# Minibinder mutations against a Hyphomonas PilZ domain

The surface this binder covers is a small loop and the strands beside it on a PilZ domain-containing protein from Hyphomonas. The loop presents a leucine and a phenylalanine, and arginines and a lysine give the surroundings a positive charge. All structures and binding effects here come from computation, not from measurement.

Target sequence: MTTMNRRGRRTQLAETGLIRIGLFRKLQCEIRDVSPGGARIVIPEGAELPEEFRMRLPHFKTPRHCIRRWQCGSETGVEFKQD

Starting design, an 88-residue minibinder: HLSLKEKKKIIEKLQNEIDKLAKKAGLKEELMDESDEETENFFFAYNNGNIKEAVRLFKKLALRYLKIIRKVLKDKRIDEVEEMVLAL

Structure prediction before any mutation:
Amino acid sequence: MTTMNRRGRRTQLAETGLIRIGLFRKLQCEIRDVSPGGARIVIPEGAELPEEFRMRLPHFKTPRHCIRRWQCGSETGVEFKQD
Amino acid sequence: HLSLKEKKKIIEKLQNEIDKLAKKAGLKEELMDESDEETENFFFAYNNGNIKEAVRLFKKLALRYLKIIRKVLKDKRIDEVEEMVLAL
């Protein structure tokens, strides 16, 4: 889902998360919802996530340790591991 | 003398080789968990099609990772991969 903006002053609706797949590769995801305990994200079609992974988010100083909890279509629900 | 397309293909091959070496050394998770501004700059350049900058950053990162891996793992392939990185 994308907000169309003809004038360029509209608020961006999606933030981008980054998941490290390898030392030089990342999976970019769209963050649809974020809370202290988790997030709802969109990954590219056909991409796969391990059950646990680290994800960098714009509002967090360090990567969050994520546990994949559910997937529905292109959306993925993750929980941030407390630590 | 390599084209940007050729350099991109070589980078992808070398990425796989270095990932394998890091895994063999038992360092892949540790290195992936670290905050690393250079790696994020590489991702940005590569994903935005700035291949010239991506190559420059890749060489720096690859050499750094190989140096760290060499401290733990003794493998002839480290030297072979390093030579290919330097030739980019």

At the start, side chains from binder helices 1, 2 and 3 gather around the target's Phe24, while a binder loop runs past the target's Leu23 and Arg54. Each candidate mutates the running best, initially this design, and is compared with it.

## Proline at 28, tyrosine at 31

Proline in place of Lys28, with tyrosine in place of Leu31, is likely to be very detrimental to binding relative to the running best. In the binder's loop, Lys28 grazes the target's Gly22 and Leu23, and Leu31 rests against that same leucine. The candidate has no reliable pose. A stiffer backbone or a bulkier side chain could be responsible.

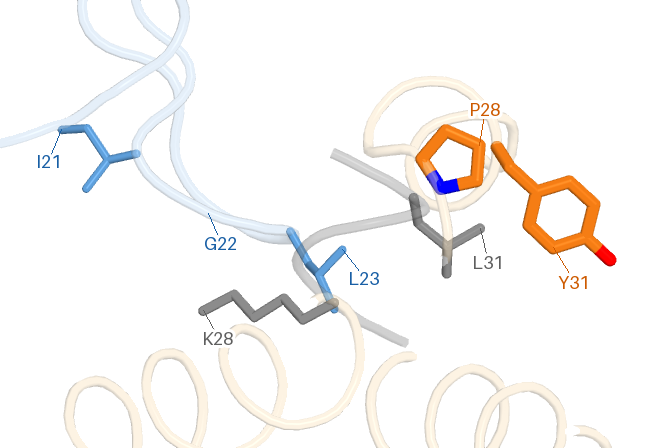
Pro28 and Tyr31 near the target's Ile21, Gly22 and Leu23, with old side chains gray, new ones orange and target residues blue. In every panel, a dashed line is a polar contact in that particular model; the discussion ignores those that don't recur across predictions.

## Valine at 18 and 58

The short version for valine in place of both Ile18 and Phe58: likely worse binding. The original residues, on helices 1 and 3, both press against the target's Phe24. With the smaller pair the binder's placement becomes uncertain, perhaps because the ring is less snugly enclosed.

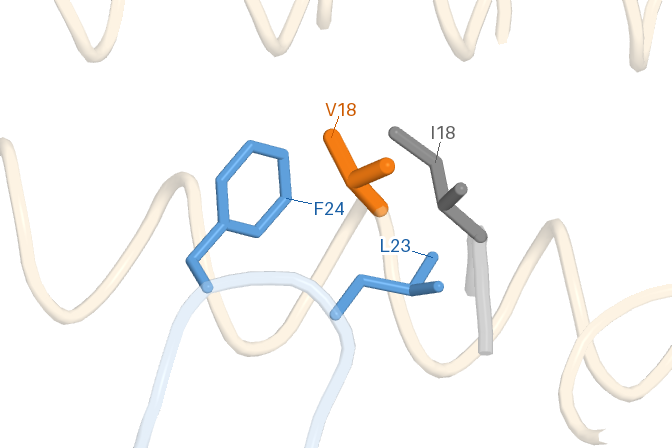
Valine in place of Ile18, near the target's Leu23 and Phe24.

## Glutamine at 16

Note: glutamine in place of Asn16 is expected to leave the complex about as strong. Asn16, on helix 1, hydrogen bonds to the target's Arg25, whereas the longer glutamine finds no lasting partner. Elsewhere, binder Asp19 meets target Gly22 and binder Glu40 forms a salt bridge with target Lys26. The lost bond seems dispensable or compensated, and Asn16 stays.

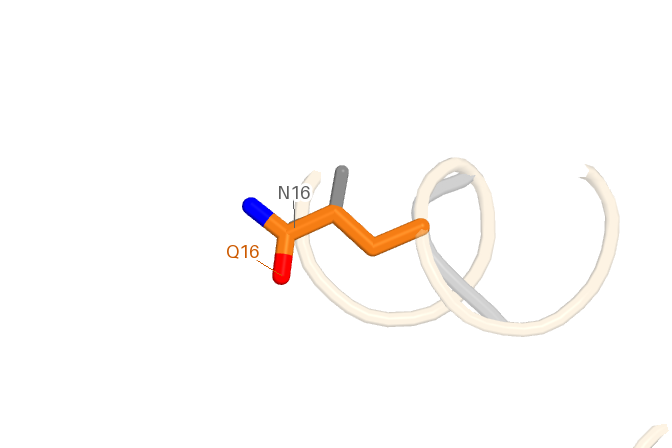
Glutamine in place of Asn16, with the old binder laid onto the new pose and no target residue close enough to draw.

## Tyrosine at 58

In our computational screen, tyrosine in place of Phe58 leaves predicted binding essentially unchanged. Either ring sits against the target's Phe24, so the added hydroxyl appears tolerated. Binder Asp19 and Glu40 pick up the same contacts as in the previous candidate. The running best keeps phenylalanine.

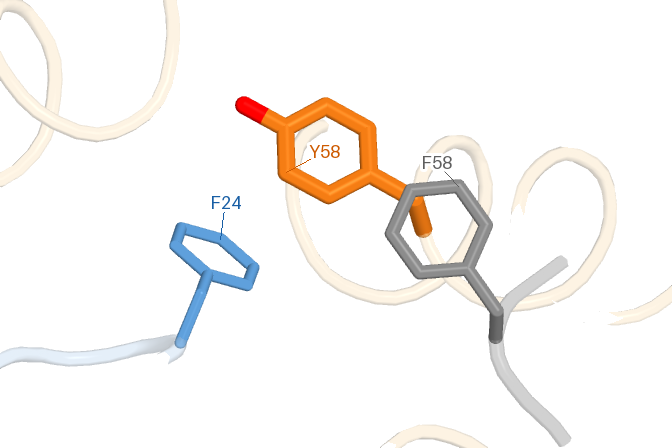
Tyrosine in place of Phe58, beside the target's Phe24.

## Tryptophan at 65

Tryptophan in place of Tyr65 is likely to harm binding severely. From helix 3, Tyr65 lies against both Leu23 and Phe24 of the target. No dependable pose emerges with tryptophan, whose double ring may be too large for this space.

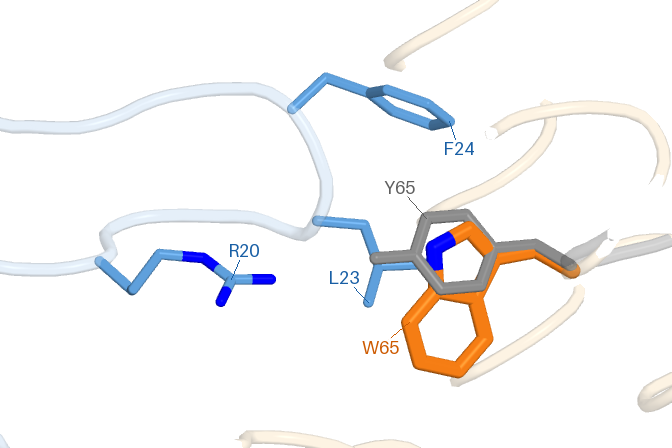
Tryptophan in place of Tyr65, laid onto the earlier pose by the target's Arg20, Leu23 and Phe24.

## Leucine at 22

The short version for leucine in place of Ala22: likely much worse binding. This helix 1 alanine only brushes the target's Leu23. A larger side chain might seem a way to extend that contact, but the complex loses its defined arrangement, suggesting there is little spare room.

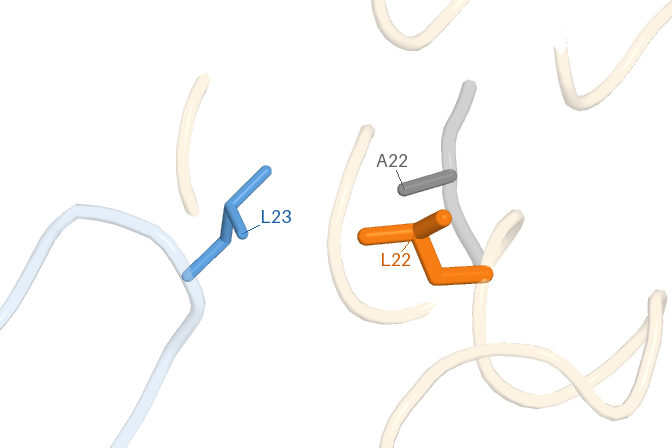
Leucine in place of Ala22, next to the target's Leu23.

## Valine at 22, tyrosine at 58

Note: valine in place of Ala22, with tyrosine in place of Phe58, is expected to weaken the complex greatly. The positions face the target's Leu23 and Phe24 respectively, and the candidate cannot be placed with confidence. Since Tyr58 alone is neutral, valine is the likelier cause, consistent with crowding at position 22.

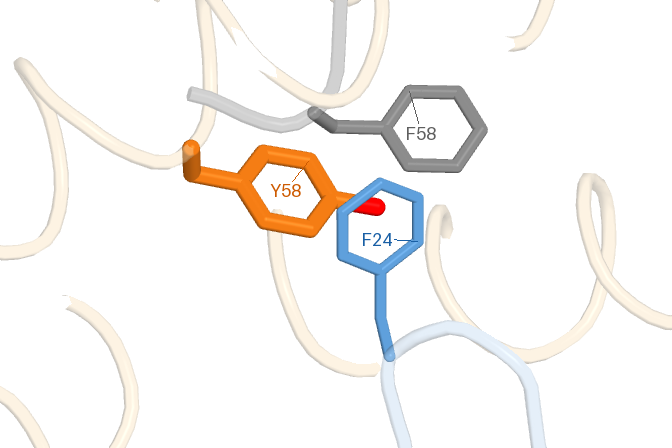
Tyrosine in place of Phe58, shown with the target's Phe24.

## Arginine at 40

In our computational screen, arginine in place of Glu40 sharply weakens predicted binding. Glu40, on helix 2, makes glancing contact with the target's Arg56. Reversing its charge plausibly brings repulsion from this basic patch, and no convincing pose remains.

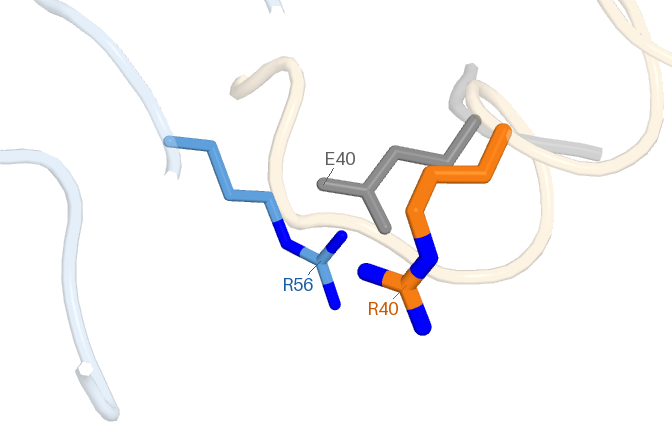
Arginine in place of Glu40, laid onto the earlier pose near the target's Arg56.

## Valine at 43, tryptophan at 47

Valine in place of Phe43, with tryptophan in place of Asn47, is likely detrimental to binding. On helix 2, Phe43 lies against the target's Arg25 and Lys26, while Asn47 has no consistent partner. The new pose is unresolved. Losing a broad ring at one site or adding bulk at the other could explain it.

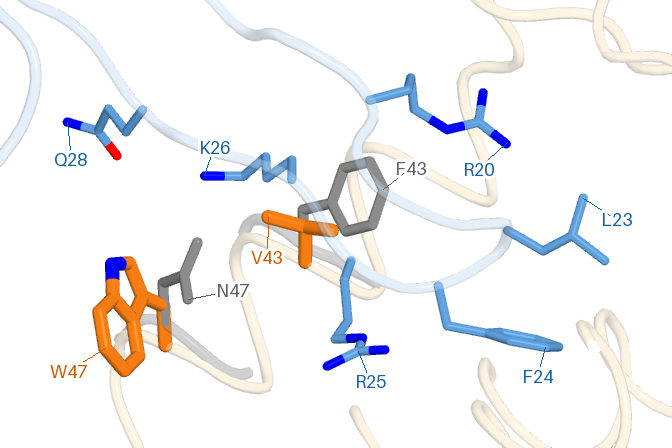
Val43 and Trp47, laid onto the earlier pose by the target's Arg20, Leu23, Phe24, Arg25, Lys26 and Gln28.

## Lysine at 15, threonine at 16

The short version for lysine in place of Gln15 and threonine in place of Asn16: likely far worse binding. These helix 1 residues originally pack against the target's Phe24 and hydrogen bond to its Arg25, respectively. The candidate settles into no clear pose. Lysine near an arginine is a plausible liability, but its effect cannot be separated from threonine's.

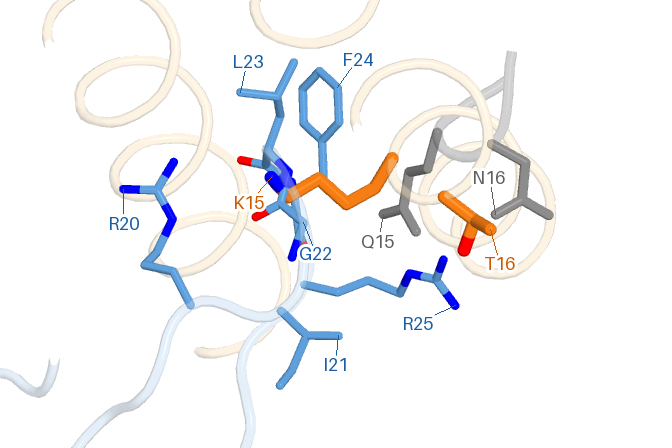
Lys15 and Thr16, laid onto the earlier pose along the target's Arg20 through Arg25.

## Aspartate at 58

Note: aspartate in place of Phe58 is expected to weaken the complex drastically. A short, charged side chain replaces the ring against the target's Phe24, and the pose becomes unreliable. Given the tolerance for tyrosine, this position seems to need a large hydrophobic face, however basic the wider surface is.

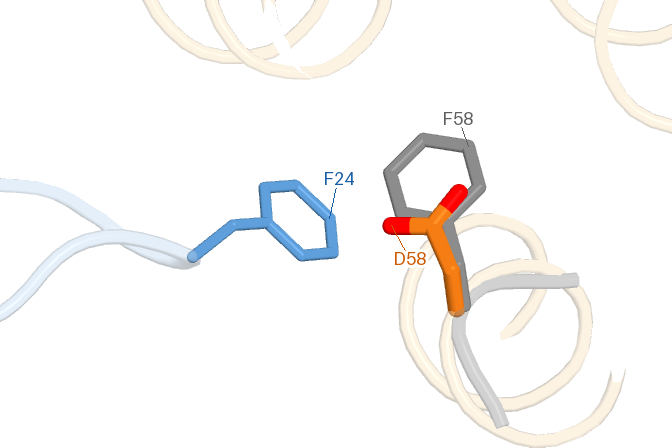
Aspartate in place of Phe58, laid onto the earlier pose beside the target's Phe24.

## Glutamate at 33, tryptophan at 43

In our computational screen, glutamate in place of Asp33, with tryptophan in place of Phe43, weakens predicted binding. Asp33, in the binder's loop, forms a salt bridge with the target's Arg54, and Phe43 covers its Arg25 and Lys26. Both mutations preserve the chemistry but add size, and either might explain why no firm pose is found.

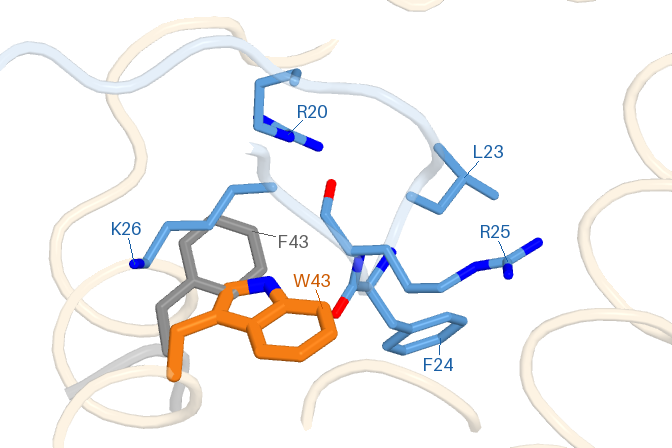
Tryptophan in place of Phe43, laid onto the earlier pose by the target's Arg20, Leu23, Phe24, Arg25 and Lys26.

## Leucine at 15

Leucine in place of Gln15 is likely to be highly detrimental to binding. Although Gln15 touches the target's hydrophobic Phe24, a more hydrophobic replacement leaves the binder without a well-defined position. An unbranched, neutral amide may better suit a site so near the target's Arg25.

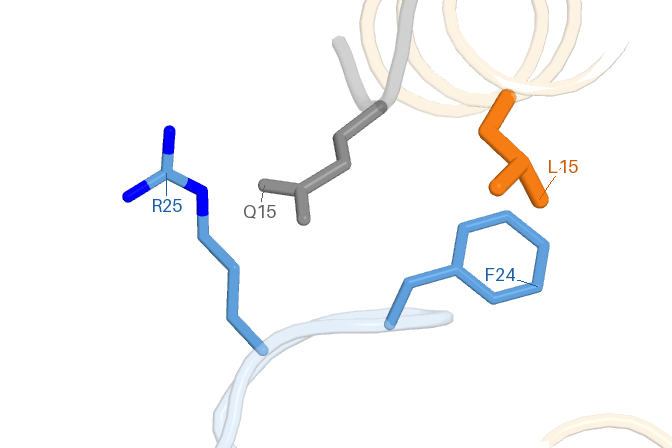
Leucine in place of Gln15, near the target's Phe24 and Arg25.

## Lysine at 31

The short version for lysine in place of Leu31: likely much worse binding. The loop trades a hydrophobic contact with the target's Leu23 for a positive charge near a basic surface, and no trustworthy pose results. With the earlier tyrosine-containing candidate, this hints that leucine's shape and greasiness both matter.

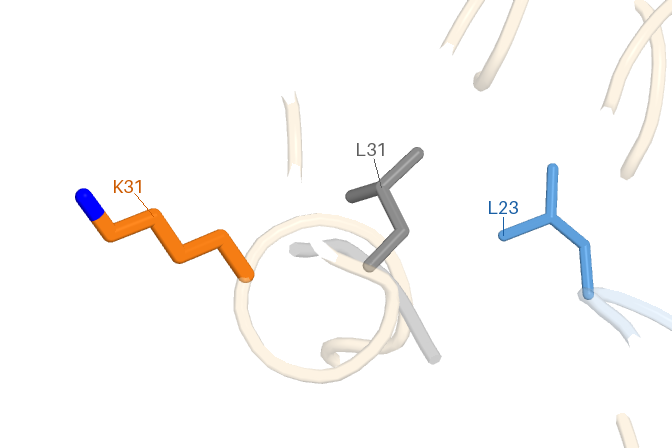
Lysine in place of Leu31, beside the target's Leu23.

## Glutamine at 33

Note: glutamine in place of Asp33 is expected to strengthen the complex. The salt bridge to the target's Arg54 gives way to packing against that arginine. Binder Met32 also reaches target Ile21, and binder Glu40 pairs with target Lys26, although that pairing appears in neutral candidates too. An exposed salt bridge can be worth little, and the longer, uncharged side chain may let the loop seat better. This candidate becomes the running best.

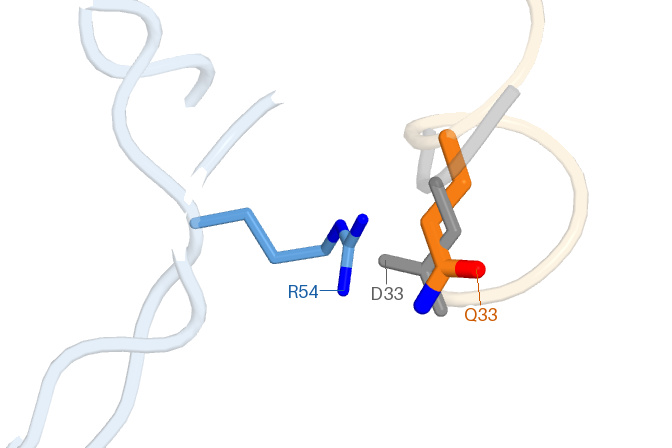
Glutamine in place of Asp33, against the target's Arg54.

## Aspartate at 40

In our computational screen, aspartate in place of Glu40 greatly weakens predicted binding. In the running best, Glu40 both lies against the target's Lys26 and forms a salt bridge with it. Aspartate keeps the charge but is one methylene shorter, and the pose is no longer secure. Taken with the arginine result, this suggests a need for both negative charge and reach.

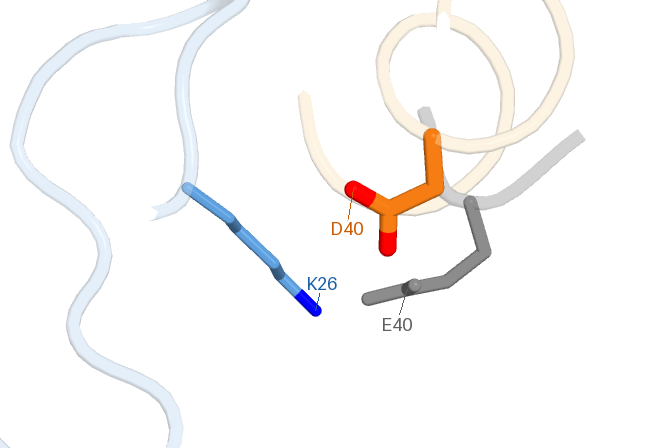
Aspartate in place of Glu40, laid onto the earlier pose near the target's Lys26.

## Glutamate at 36, glutamine at 47

Glutamate in place of Asp36, with glutamine in place of Asn47, is likely to be highly beneficial for binding. On helix 2, Asp36 hardly reaches the target's Arg20, whereas Glu36 forms salt bridges with its Arg20 and Lys26 and rests against its Pro63. Gln47 just grazes the target's Gln28, where asparagine had no steady contact.

Elsewhere, binder Tyr65 gains a hydrogen bond to the backbone of target Leu23 as binder Asp19 loses its own. Binder Met32 leaves target Ile21, and binder Glu40 gives up its bridge to target Lys26. The contacts suggest that Glu36's extra reach matters most, but neither mutation is tested alone. Both join Gln33 in the running best.

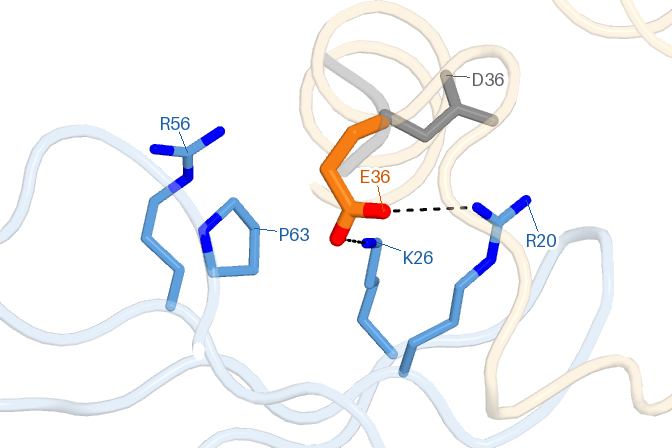
Glutamate in place of Asp36 among the target's Arg20, Lys26, Arg56 and Pro63, with the old binder laid onto the new pose.

## Methionine at 34, tyrosine at 58

The short version for methionine in place of Glu34 and tyrosine in place of Phe58: likely far worse binding. The loop backbone at Glu34 hydrogen bonds to the target's Arg20, while Met34 makes no persistent contact. Tyr58 still meets the target's Phe24. Binder Gln15 loses a hydrogen bond to target Arg25, though binder Asp19 and Glu40 regain contacts with target Leu23 and Lys26, respectively. Tyrosine's neutrality in the starting design points tentatively to methionine, which may shift the loop.

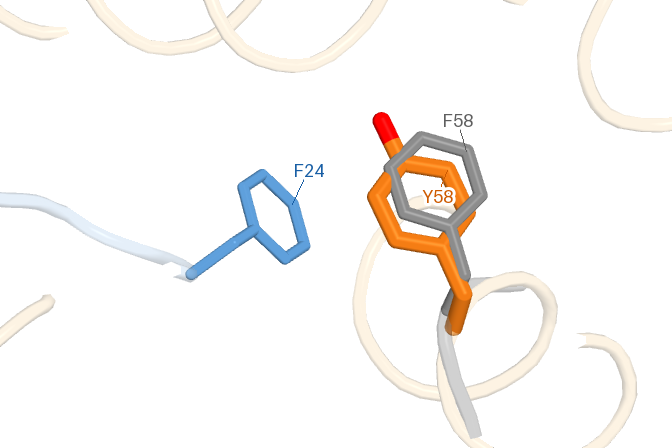
Tyrosine in place of Phe58, next to the target's Phe24.

## Phenylalanine at 32

Note: phenylalanine in place of Met32 is expected to weaken the complex. Its own contacts do not explain this, since both loop residues touch the target's Leu23 and hydrogen bond through the backbone to its Arg20. However, that arginine loses its bond to the backbone of binder Glu34 and gains one to binder Ser35. The rigid ring may nudge the loop into a less favorable path. Met32 stays.

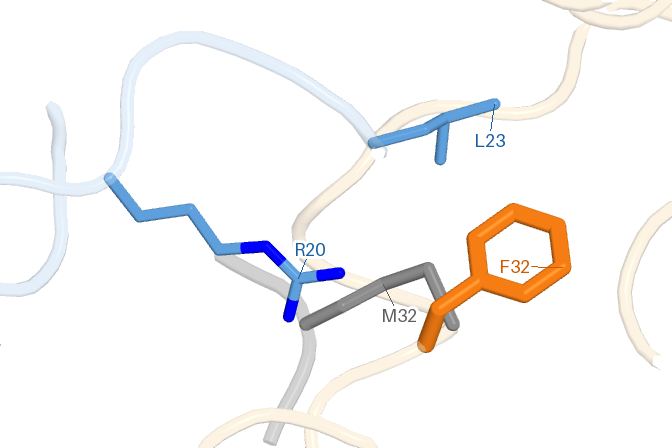
Phenylalanine in place of Met32, by the target's Arg20 and Leu23.

## The best design and what this target wants

The best design has glutamine in place of Asp33, glutamate in place of Asp36 and glutamine in place of Asn47. It is predicted to bind far better than the start, with a confidently modelled interface.

Final design: HLSLKEKKKIIEKLQNEIDKLAKKAGLKEELMQESEEETENFFFAYQNGNIKEAVRLFKKLALRYLKIIRKVLKDKRIDEVEEMVLAL

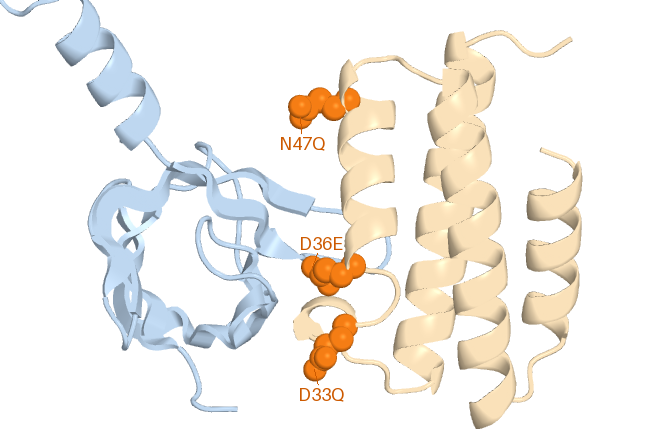
The final complex, with the target pale blue, the binder pale orange and side chains that differ from the start as orange spheres.

The predictions favor a close-fitting hydrophobic enclosure for the target's Phe24, built from binder Ile18, Phe42, Phe58, Leu61, Ala62 and Tyr65. Position 58 suits an aromatic ring, 65 prefers tyrosine to tryptophan, and 22 does best as alanine beside the target's Leu23. At the rim, binder Gln15 and Asn16 offer neutral amides to target Arg25, and binder Phe43 covers target Leu18, Lys26 and Gln28.

On the basic strands, the predictions favor acids with reach: binder Glu36 toward target Arg20 and Lys26, and binder Glu40, now toward target Arg56. Beside target Arg54, however, neutral Gln33 outperforms aspartate. The binder's loop fares best with Leu31, now against target Glu52, Phe53 and His65, and with Met32 and Glu34, whose backbones hold target Arg20. The changes to avoid, by these predictions, are new positive charge facing the target, a shorter acid at 40, a small or charged residue at 58, and extra bulk around the target's Leu23.